# Fitting a minibinder to a Rothia peptidase C39 domain

An exposed strand edge offers backbone hydrogen bonds, but a binder that uses them must also cover the nonpolar side chains nearby and accommodate the charges among them. That is the problem at this site on a peptidase C39 domain-containing protein from Rothia. All structures and binding effects here are inferred by computation, not measured.

Target sequence: MKRLPVIKQLTATGCGAACLAMMAKSLGIKLSYAEAAEVCSPGRDGVNALTILKGAQQLGMRGRGLRVEVDSFTALELPVILHWGFNHFVVLEKWNGANGTIVDPNHGRRRVDWEEVDSKFTGVCMQK

Starting 68-residue minibinder: MKIKEFKSEDEFMVRVYLANVRRAKSKEERERYWNALLKYIKENDAEEYLEEAEEEYKEIERYNPKFR

Computed backbone of the complex, before any changes:
Amino acid sequence: MKRLPVIKQLTATGCGAACLAMMAKSLGIKLSYAEAAEVCSPGRDGVNALTILKGAQQLGMRGRGLRVEVDSFTALELPVILHWGFNHFVVLEKWNGANGTIVDPNHGRRRVDWEEVDSKFTGVCMQK
Amino acid sequence: MKIKEFKSEDEFMVRVYLANVRRAKSKEERERYWNALLKYIKENDAEEYLEEAEEEYKEIERYNPKFR
Repeated sequence: MKRLPVIKQLTATGCGAACLAMMAKSLGIKLSYAEAAEVCSPGRDGVNALTILKGAQQLGMRGRGLRVEVDSFTALELPVILHWGFNHFVVLEKWNGANGTIVDPNHGRRRVDWEEVDSKFTGVCMQK
Repeated sequence: MKIKEFKSEDEFMVRVYLANVRRAKSKEERERYWNALLKYIKENDAEEYLEEAEEEYKEIERYNPKFR
């Protein structure tokens, strides 16, 4: 699979829109960060997970929410959006069972190991 | 296998809110997201998740020294 574009968030609450834009690109759907932000219509409370899911559905993706344990990541169809740390979202691009690559709207593409994923991943992800 | 699709959008959002409550960096943030969850449950008629959410909130408060 081709590498995802790195799309950084423009606002503190824009990580979901950035992730949606990256996911859309993986399916050949042209969607800028600004367009993704309009589709997501972020809420004032800073929790925009549902707007990401509904935005994906509006774009013709399945947009499914999953509860996942890290030891099952190898069974996921990648890329997926992970709920990460506190009120943040990243995209999991690759995973080999112990190490992987995320694209973080705050920090760009980087490698992660199982320990960091176990610490940061909340158990909630969104599949295209 | 430990991959489960959420039964509903409400279950999905309840889990997202609770994850934010658990990982909040202050008592103020934790209460803010907890109150947002309660508002969500009321506004979306999602009361079937309220008991589970309250039990998890009690667990979070009991085992997180940030609120002691």

The binder's N-terminal loop runs along the target strand bearing Arg64 to Arg67, while its first helix reaches from target Leu50 toward Phe86. Each mutant is made from, and compared with, the current lead, initially this design.

## 1. K2F and N20K

Binder Lys2 pairs its backbone with target Glu69; Asn20, in helix 1, hydrogen-bonds to target His83 and Asn87 and touches Phe86. The mutant is predicted to be harmful. Phe2 keeps the backbone bonds, but Lys20 retains only a bond to Asn87, suggesting that lysine fits this polar spot poorly.

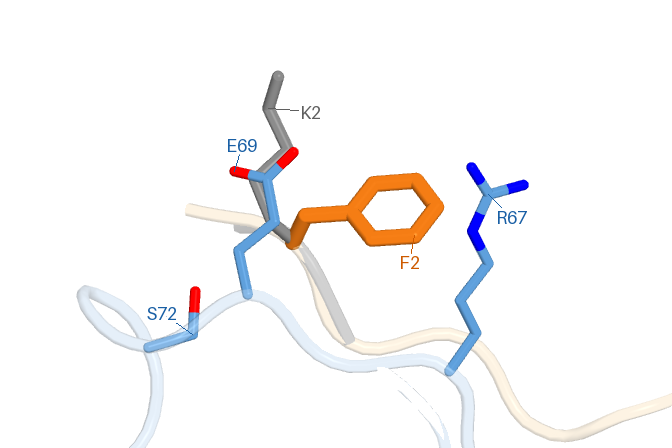
K2F, with the old side chain gray, the new one orange, and target Arg67, Glu69 and Ser72 blue. The close-ups each come from a single predicted structure, whose polar contacts are dashed; the text follows the consensus of the predictions, so the two can differ.

## 2. E5K and V16A

Binder Glu5 forms a salt bridge with target Arg64, and Val16 rests against target Ala49. Together the substitutions are predicted to be very harmful. No reliable pose emerges, so charge repulsion and lost packing are only possible causes.

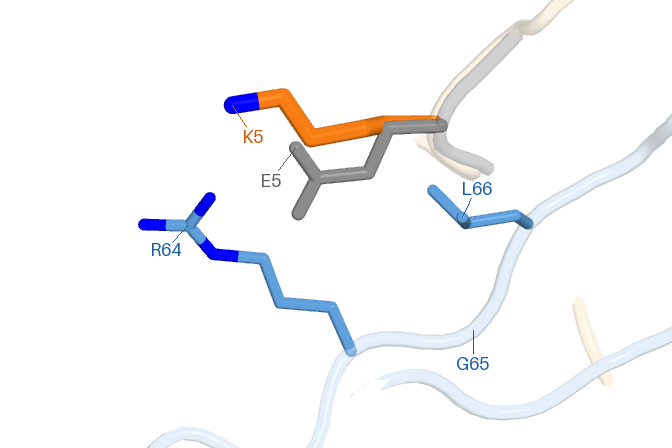
E5K beside target Arg64, Gly65 and Leu66.

## 3. F6P and A19H

Binder Phe6 bonds to the backbone of target Gly65 and lies against Leu66, Arg67 and Val124; Ala19 touches target Thr122. The predicted effect is severely harmful, and the binder cannot be placed with confidence. Proline lacks an amide hydrogen and may disrupt strand pairing, while histidine may crowd the helix face.

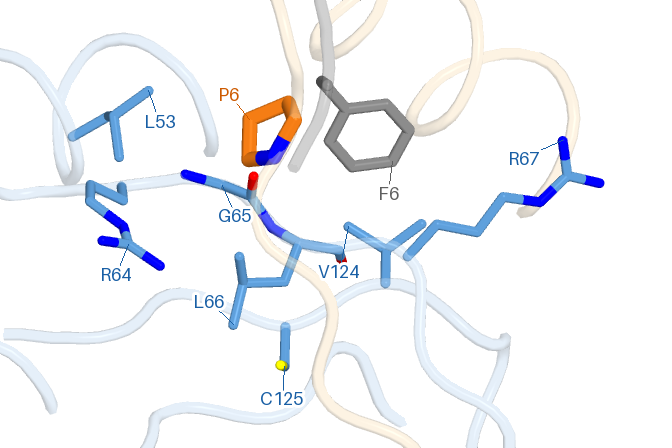
F6P laid onto the earlier design's pose, near target Gly65, Leu66, Arg67 and Val124.

## 4. R23M and R32F

Binder Arg23 touches target Gly85 and Phe86 and bonds to the backbones of Ser119 and Phe121; Arg32, in helix 2, has no stable partner. This pair is predicted to be helpful and enters the current lead. Met23 still covers Gly85 and Phe86, Phe32 meets target Asp45, and binder Tyr17 gains a hydrogen bond to Asp45. Methionine may suit the aromatic neighbor, though neither substitution is isolated.

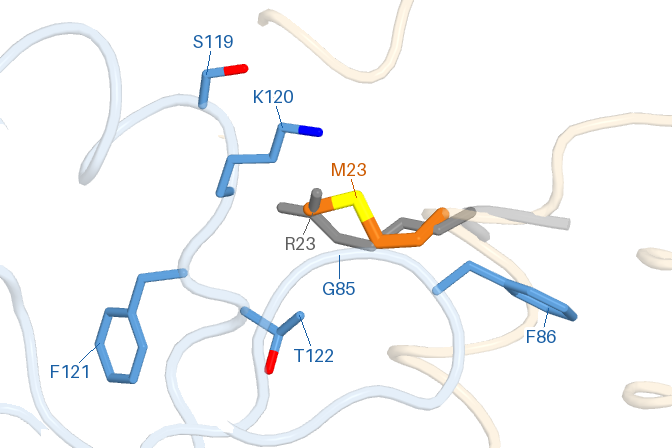
R23M with target Gly85, Phe86 and Ser119 through Thr122.

## 5. K2M and A19I

Binder Lys2 now forms a salt bridge with target Asp71, and Ala19 sits against target Thr122. The mutant is predicted to be strongly harmful. Met2 loses the bridge; Ile19 adds contacts with target His83 and Val124 while binder Asn20 loses its His83 bond, possibly through crowding.

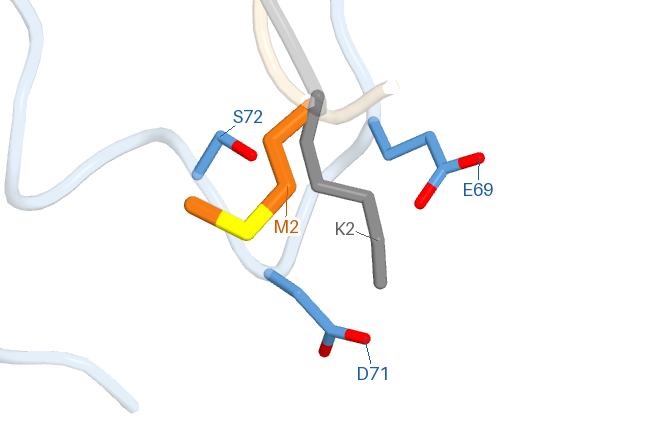
K2M near target Glu69, Asp71 and Ser72.

## 6. K4Q and R68T

Binder Lys4 pairs backbones with target Arg67, while the binder's terminal Arg68 makes no lasting contact. The substitutions are predicted to be harmless, leaving the lead unchanged. Gln4 keeps the bond, which needs no particular side chain.

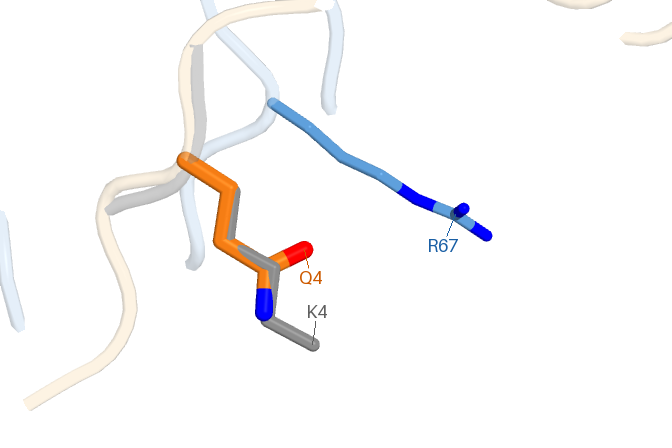
K4Q beside target Arg67.

## 7. K4V and Y33I

Binder Lys4 holds that backbone bond; Tyr33, in helix 2, bonds to target Asp45 and Asn87 and touches Val47 and Phe86. Predicted to be harmless, the mutant is not retained. Val4 preserves the pairing and Ile33 touches only Phe86, so the tyrosine's hydrogen bonds appear dispensable here.

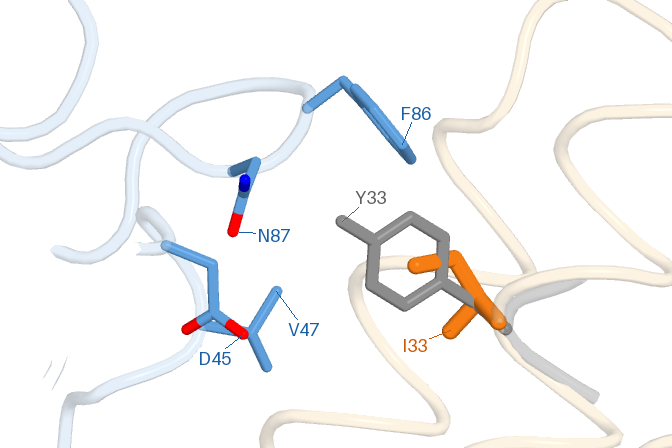
Y33I with target Asp45, Val47, Phe86 and Asn87.

## 8. E9N and Y17F

In helix 1, binder Glu9 makes a salt bridge to target Lys54, and Tyr17 bonds to target Asp45. The change is predicted to be harmless, and the lead stands. Both interactions disappear, although Asn9 still touches target Leu50. Water may compensate for these lost polar partners.

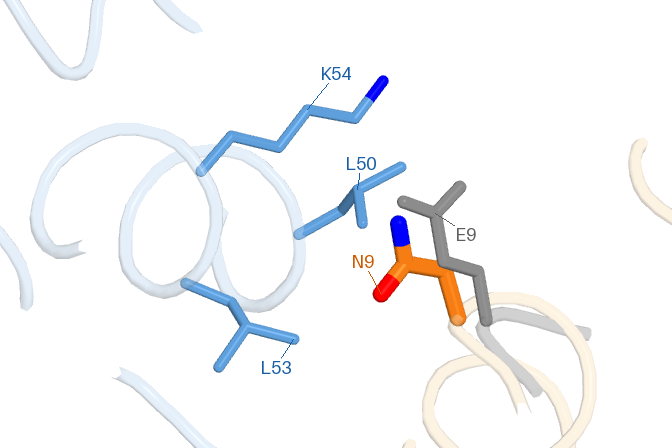
E9N near target Leu50, Leu53 and Lys54.

## 9. K2E and I3Q

Binder Lys2 engages target Glu69 and Asp71, while Ile3 nestles among target Val68, Ser72, Ala75 and Leu76. This combination is predicted to be harmful. Glu2 has only a backbone bond to Ser72, and Gln3 touches only Val68. An acid near acids and an amide on a nonpolar patch could both contribute.

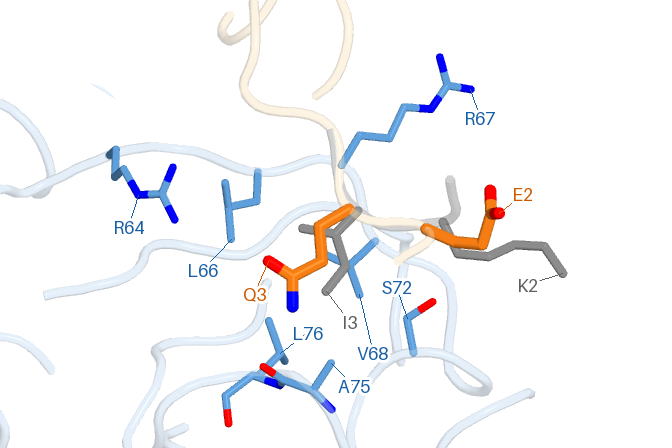
I3Q and K2E with target Val68, Ser72, Ala75 and Leu76.

## 10. F6N and E52M

Binder Phe6 lies along the target strand; binder Glu52, in helix 3, only grazes target Arg67. The prediction is a very harmful change. Neither new residue holds a contact, and losing the ring's packing along with its backbone bond is the likelier cause.

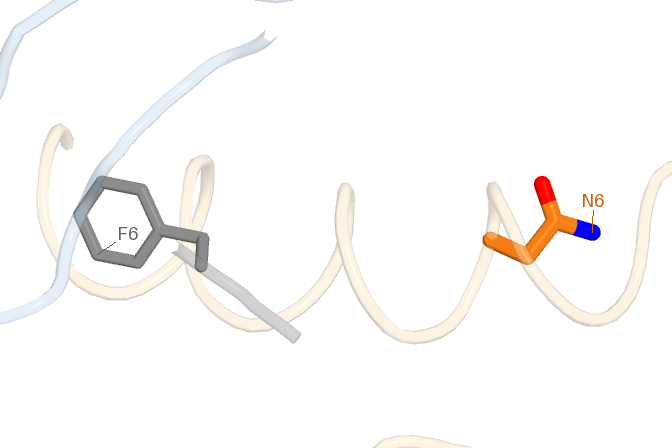
F6N, with the old binder laid onto the new pose and no target residue close enough to draw.

## 11. K4W and V16I

Binder Lys4 bonds to the backbone of target Arg67, and Val16 touches target Ala49. Enlarging both is predicted to be harmless, and the lead stays. Trp4 adds packing against target Arg67 and Glu69, and Ile16 against His83 and Val124. There seems to be room, but no net reward for filling it.

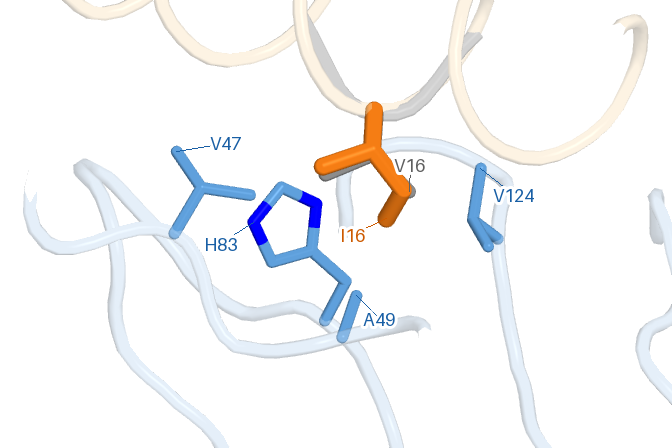
V16I among target Val47, Ala49, His83 and Val124.

## 12. I3M and R68K

Binder Ile3 covers the patch around target Leu76, whereas binder Arg68 has no regular partner. This mutant is predicted to be harmless and is set aside. Met3 still reaches target Val68, Ala75 and Leu76, suggesting that nonpolar character matters more than exact shape.

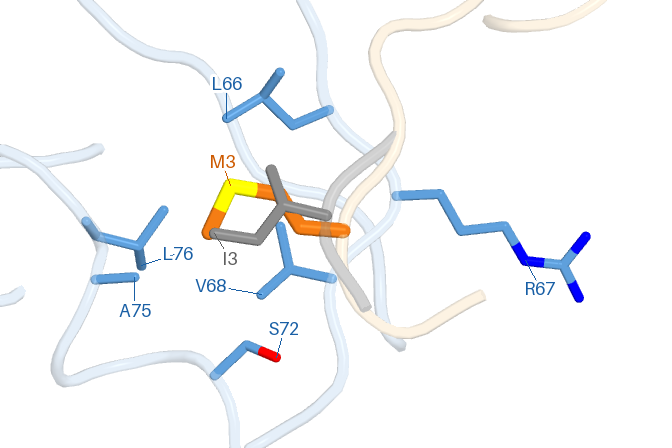
I3M against target Val68, Ser72, Ala75 and Leu76.

## 13. M1H and E9D

Binder Met1 makes no persistent contact; Glu9 touches target Leu50 and pairs with Lys54. The substitutions are predicted to be helpful, and both are carried forward. His1 stays unengaged and the shorter Asp9 keeps the same partners, so the contacts do not explain the gain.

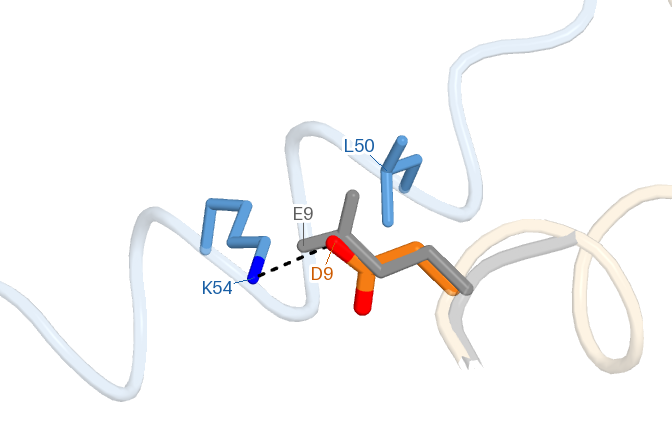
E9D beside target Leu50 and Lys54.

## 14. F32E and Y63R

Binder Phe32 leans on target Asp45, and binder Tyr63, in helix 3, has no stable target contact. Predicted to be helpful, this mutant becomes the current lead. Neither new residue engages the target. Binder Arg22 gains a bond to the backbone of target Thr122, while Tyr17 releases Asp45 and Asn20 loses one bond to target Asn87. The benefit may be indirect and cannot be assigned to either substitution.

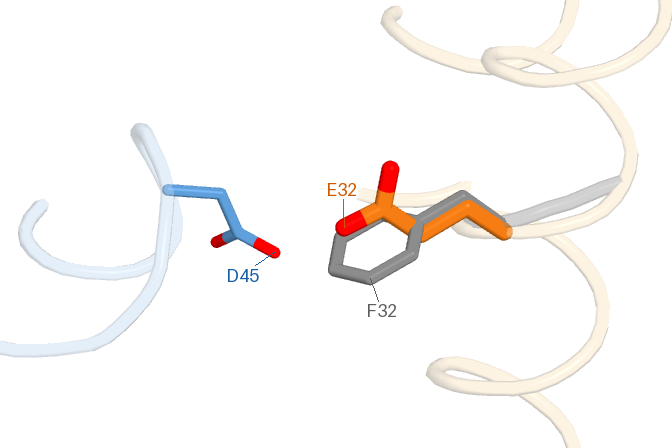
F32E near target Asp45.

## 15. E11H and Y33R

Binder Glu11 has no regular target partner; Tyr33 touches target Phe86 and bonds to Asn87. The pair is predicted to be highly harmful. His11 remains unengaged and Arg33 keeps only Phe86. Farther away, binder Ile3 and Glu5 lose some packing and Phe6 loses its backbone bond, suggesting a loosened N-terminal loop.

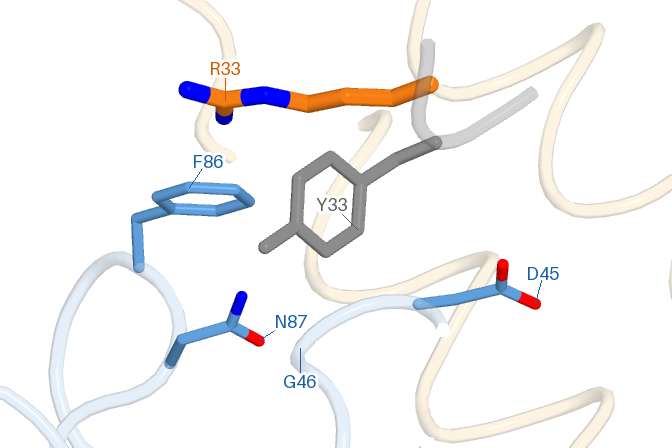
Y33R with target Asp45, Gly46, Phe86 and Asn87.

## 16. E5V and F12I

Binder Glu5 pairs with target Arg64, and Phe12 spans target Ala49, Leu50, Leu53, Gly65, Val124 and Met126. Replacing them is predicted to be harmful. Val5 keeps its packing without the salt bridge, and Ile12 reaches only Leu53, probably leaving this hydrophobic surface underfilled.

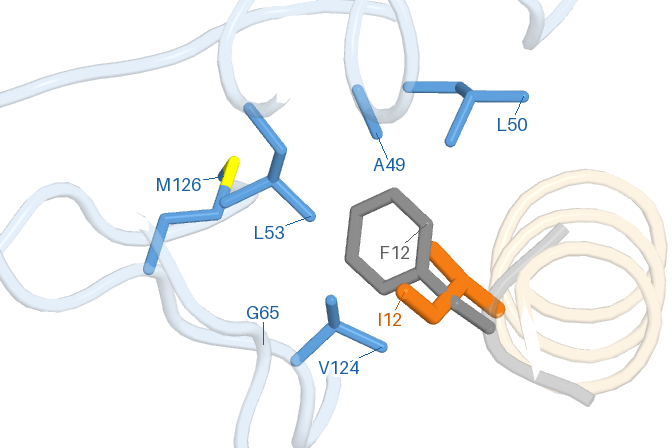
F12I among target Ala49, Leu50, Leu53, Gly65, Val124 and Met126.

## 17. K4E and Y33R

Binder Lys4 pairs backbones with target Arg67, while Tyr33 contacts target Phe86 and Asn87. The predicted effect is harmful. Glu4 keeps its bond, but Arg33 loses Asn87, and binder Asn20 trades bonds to target His83 and the Asn87 backbone for one to the Asn87 side chain. Given the earlier tolerance at position 4, arginine is the likelier cause.

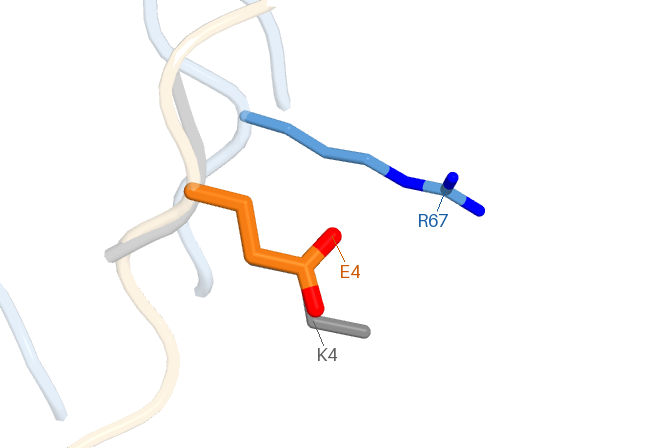
K4E beside target Arg67.

## 18. R15G and A19G

Binder Arg15 sits near the like charge of target Arg67, and Ala19 touches target Thr122. The double glycine mutant is predicted to be harmful. Both new residues merely brush the target; lost packing and a more flexible helix may outweigh any relief from repulsion.

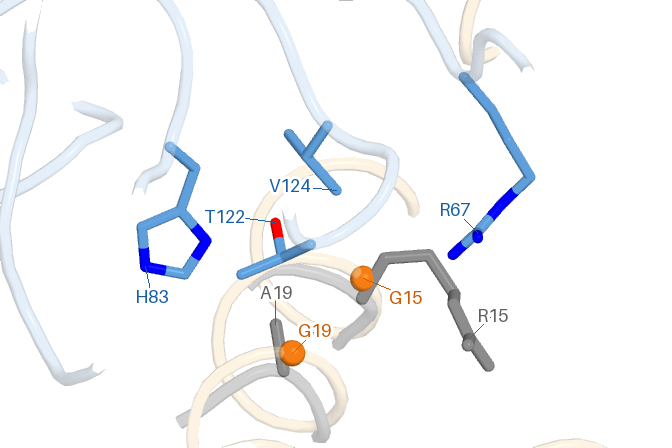
R15G and A19G with target Arg67, His83, Thr122 and Val124.

## 19. F6W and Y33V

Binder Phe6 covers the target strand and Val124, and Tyr33 meets target Phe86 and Asn87. These substitutions are predicted to be harmful. Trp6 keeps the strand contacts but misses Val124, and Val33 retains only Phe86. Since isoleucine is tolerated at position 33 in an earlier lead, the larger ring may be at fault, though valine could contribute.

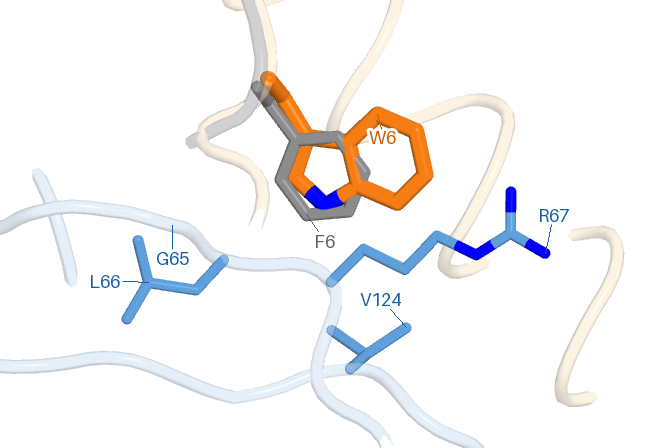
F6W against target Gly65, Leu66, Arg67 and Val124.

## The final lead and what the target wants

The best design is mutant 14, carrying M1H, E9D, R23M, R32E (by way of phenylalanine) and Y63R. It is predicted to be far better than the start, with a confidently modelled interface.

Final sequence: HKIKEFKSDDEFMVRVYLANVRMAKSKEEREEYWNALLKYIKENDAEEYLEEAEEEYKEIERRNPKFR

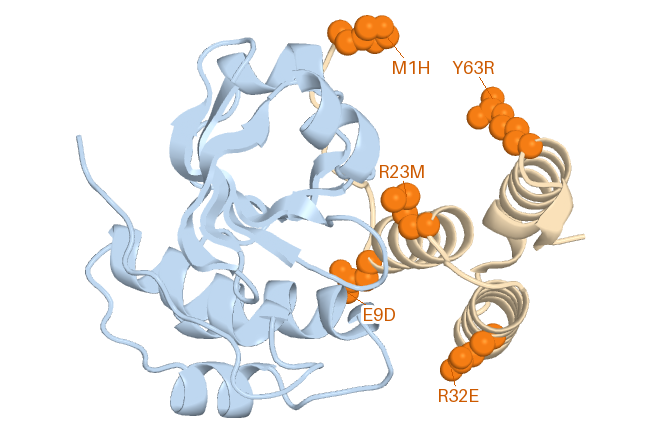
The final complex, with the target pale blue, the binder pale orange, and side chains that differ from the start as orange spheres.

The predictions favor a binder loop that pairs its backbone at positions 4 and 6 with target Arg67 and Gly65. Position 4 accepts varied side chains, whereas position 3 suits isoleucine or methionine. Phenylalanines at binder positions 6 and 12 cover the hydrophobic center, flanked by Glu5 and Asp9 facing target Arg64 and Lys54, although the latter bridge appears optional.

Along the binder's helices, the favored pattern is valine or isoleucine at 16, alanine at 19, asparagine at 20 for hydrogen bonding, and Met23 with tyrosine or isoleucine at 33 around target Phe86.

Because every mutant carries two substitutions, these preferences remain inferences. The predictions argue against replacing either central phenylalanine, Lys2 or Glu5, making position 3 polar, enlarging position 19, putting glycines in helix 1, or placing lysine at 20 or arginine at 33.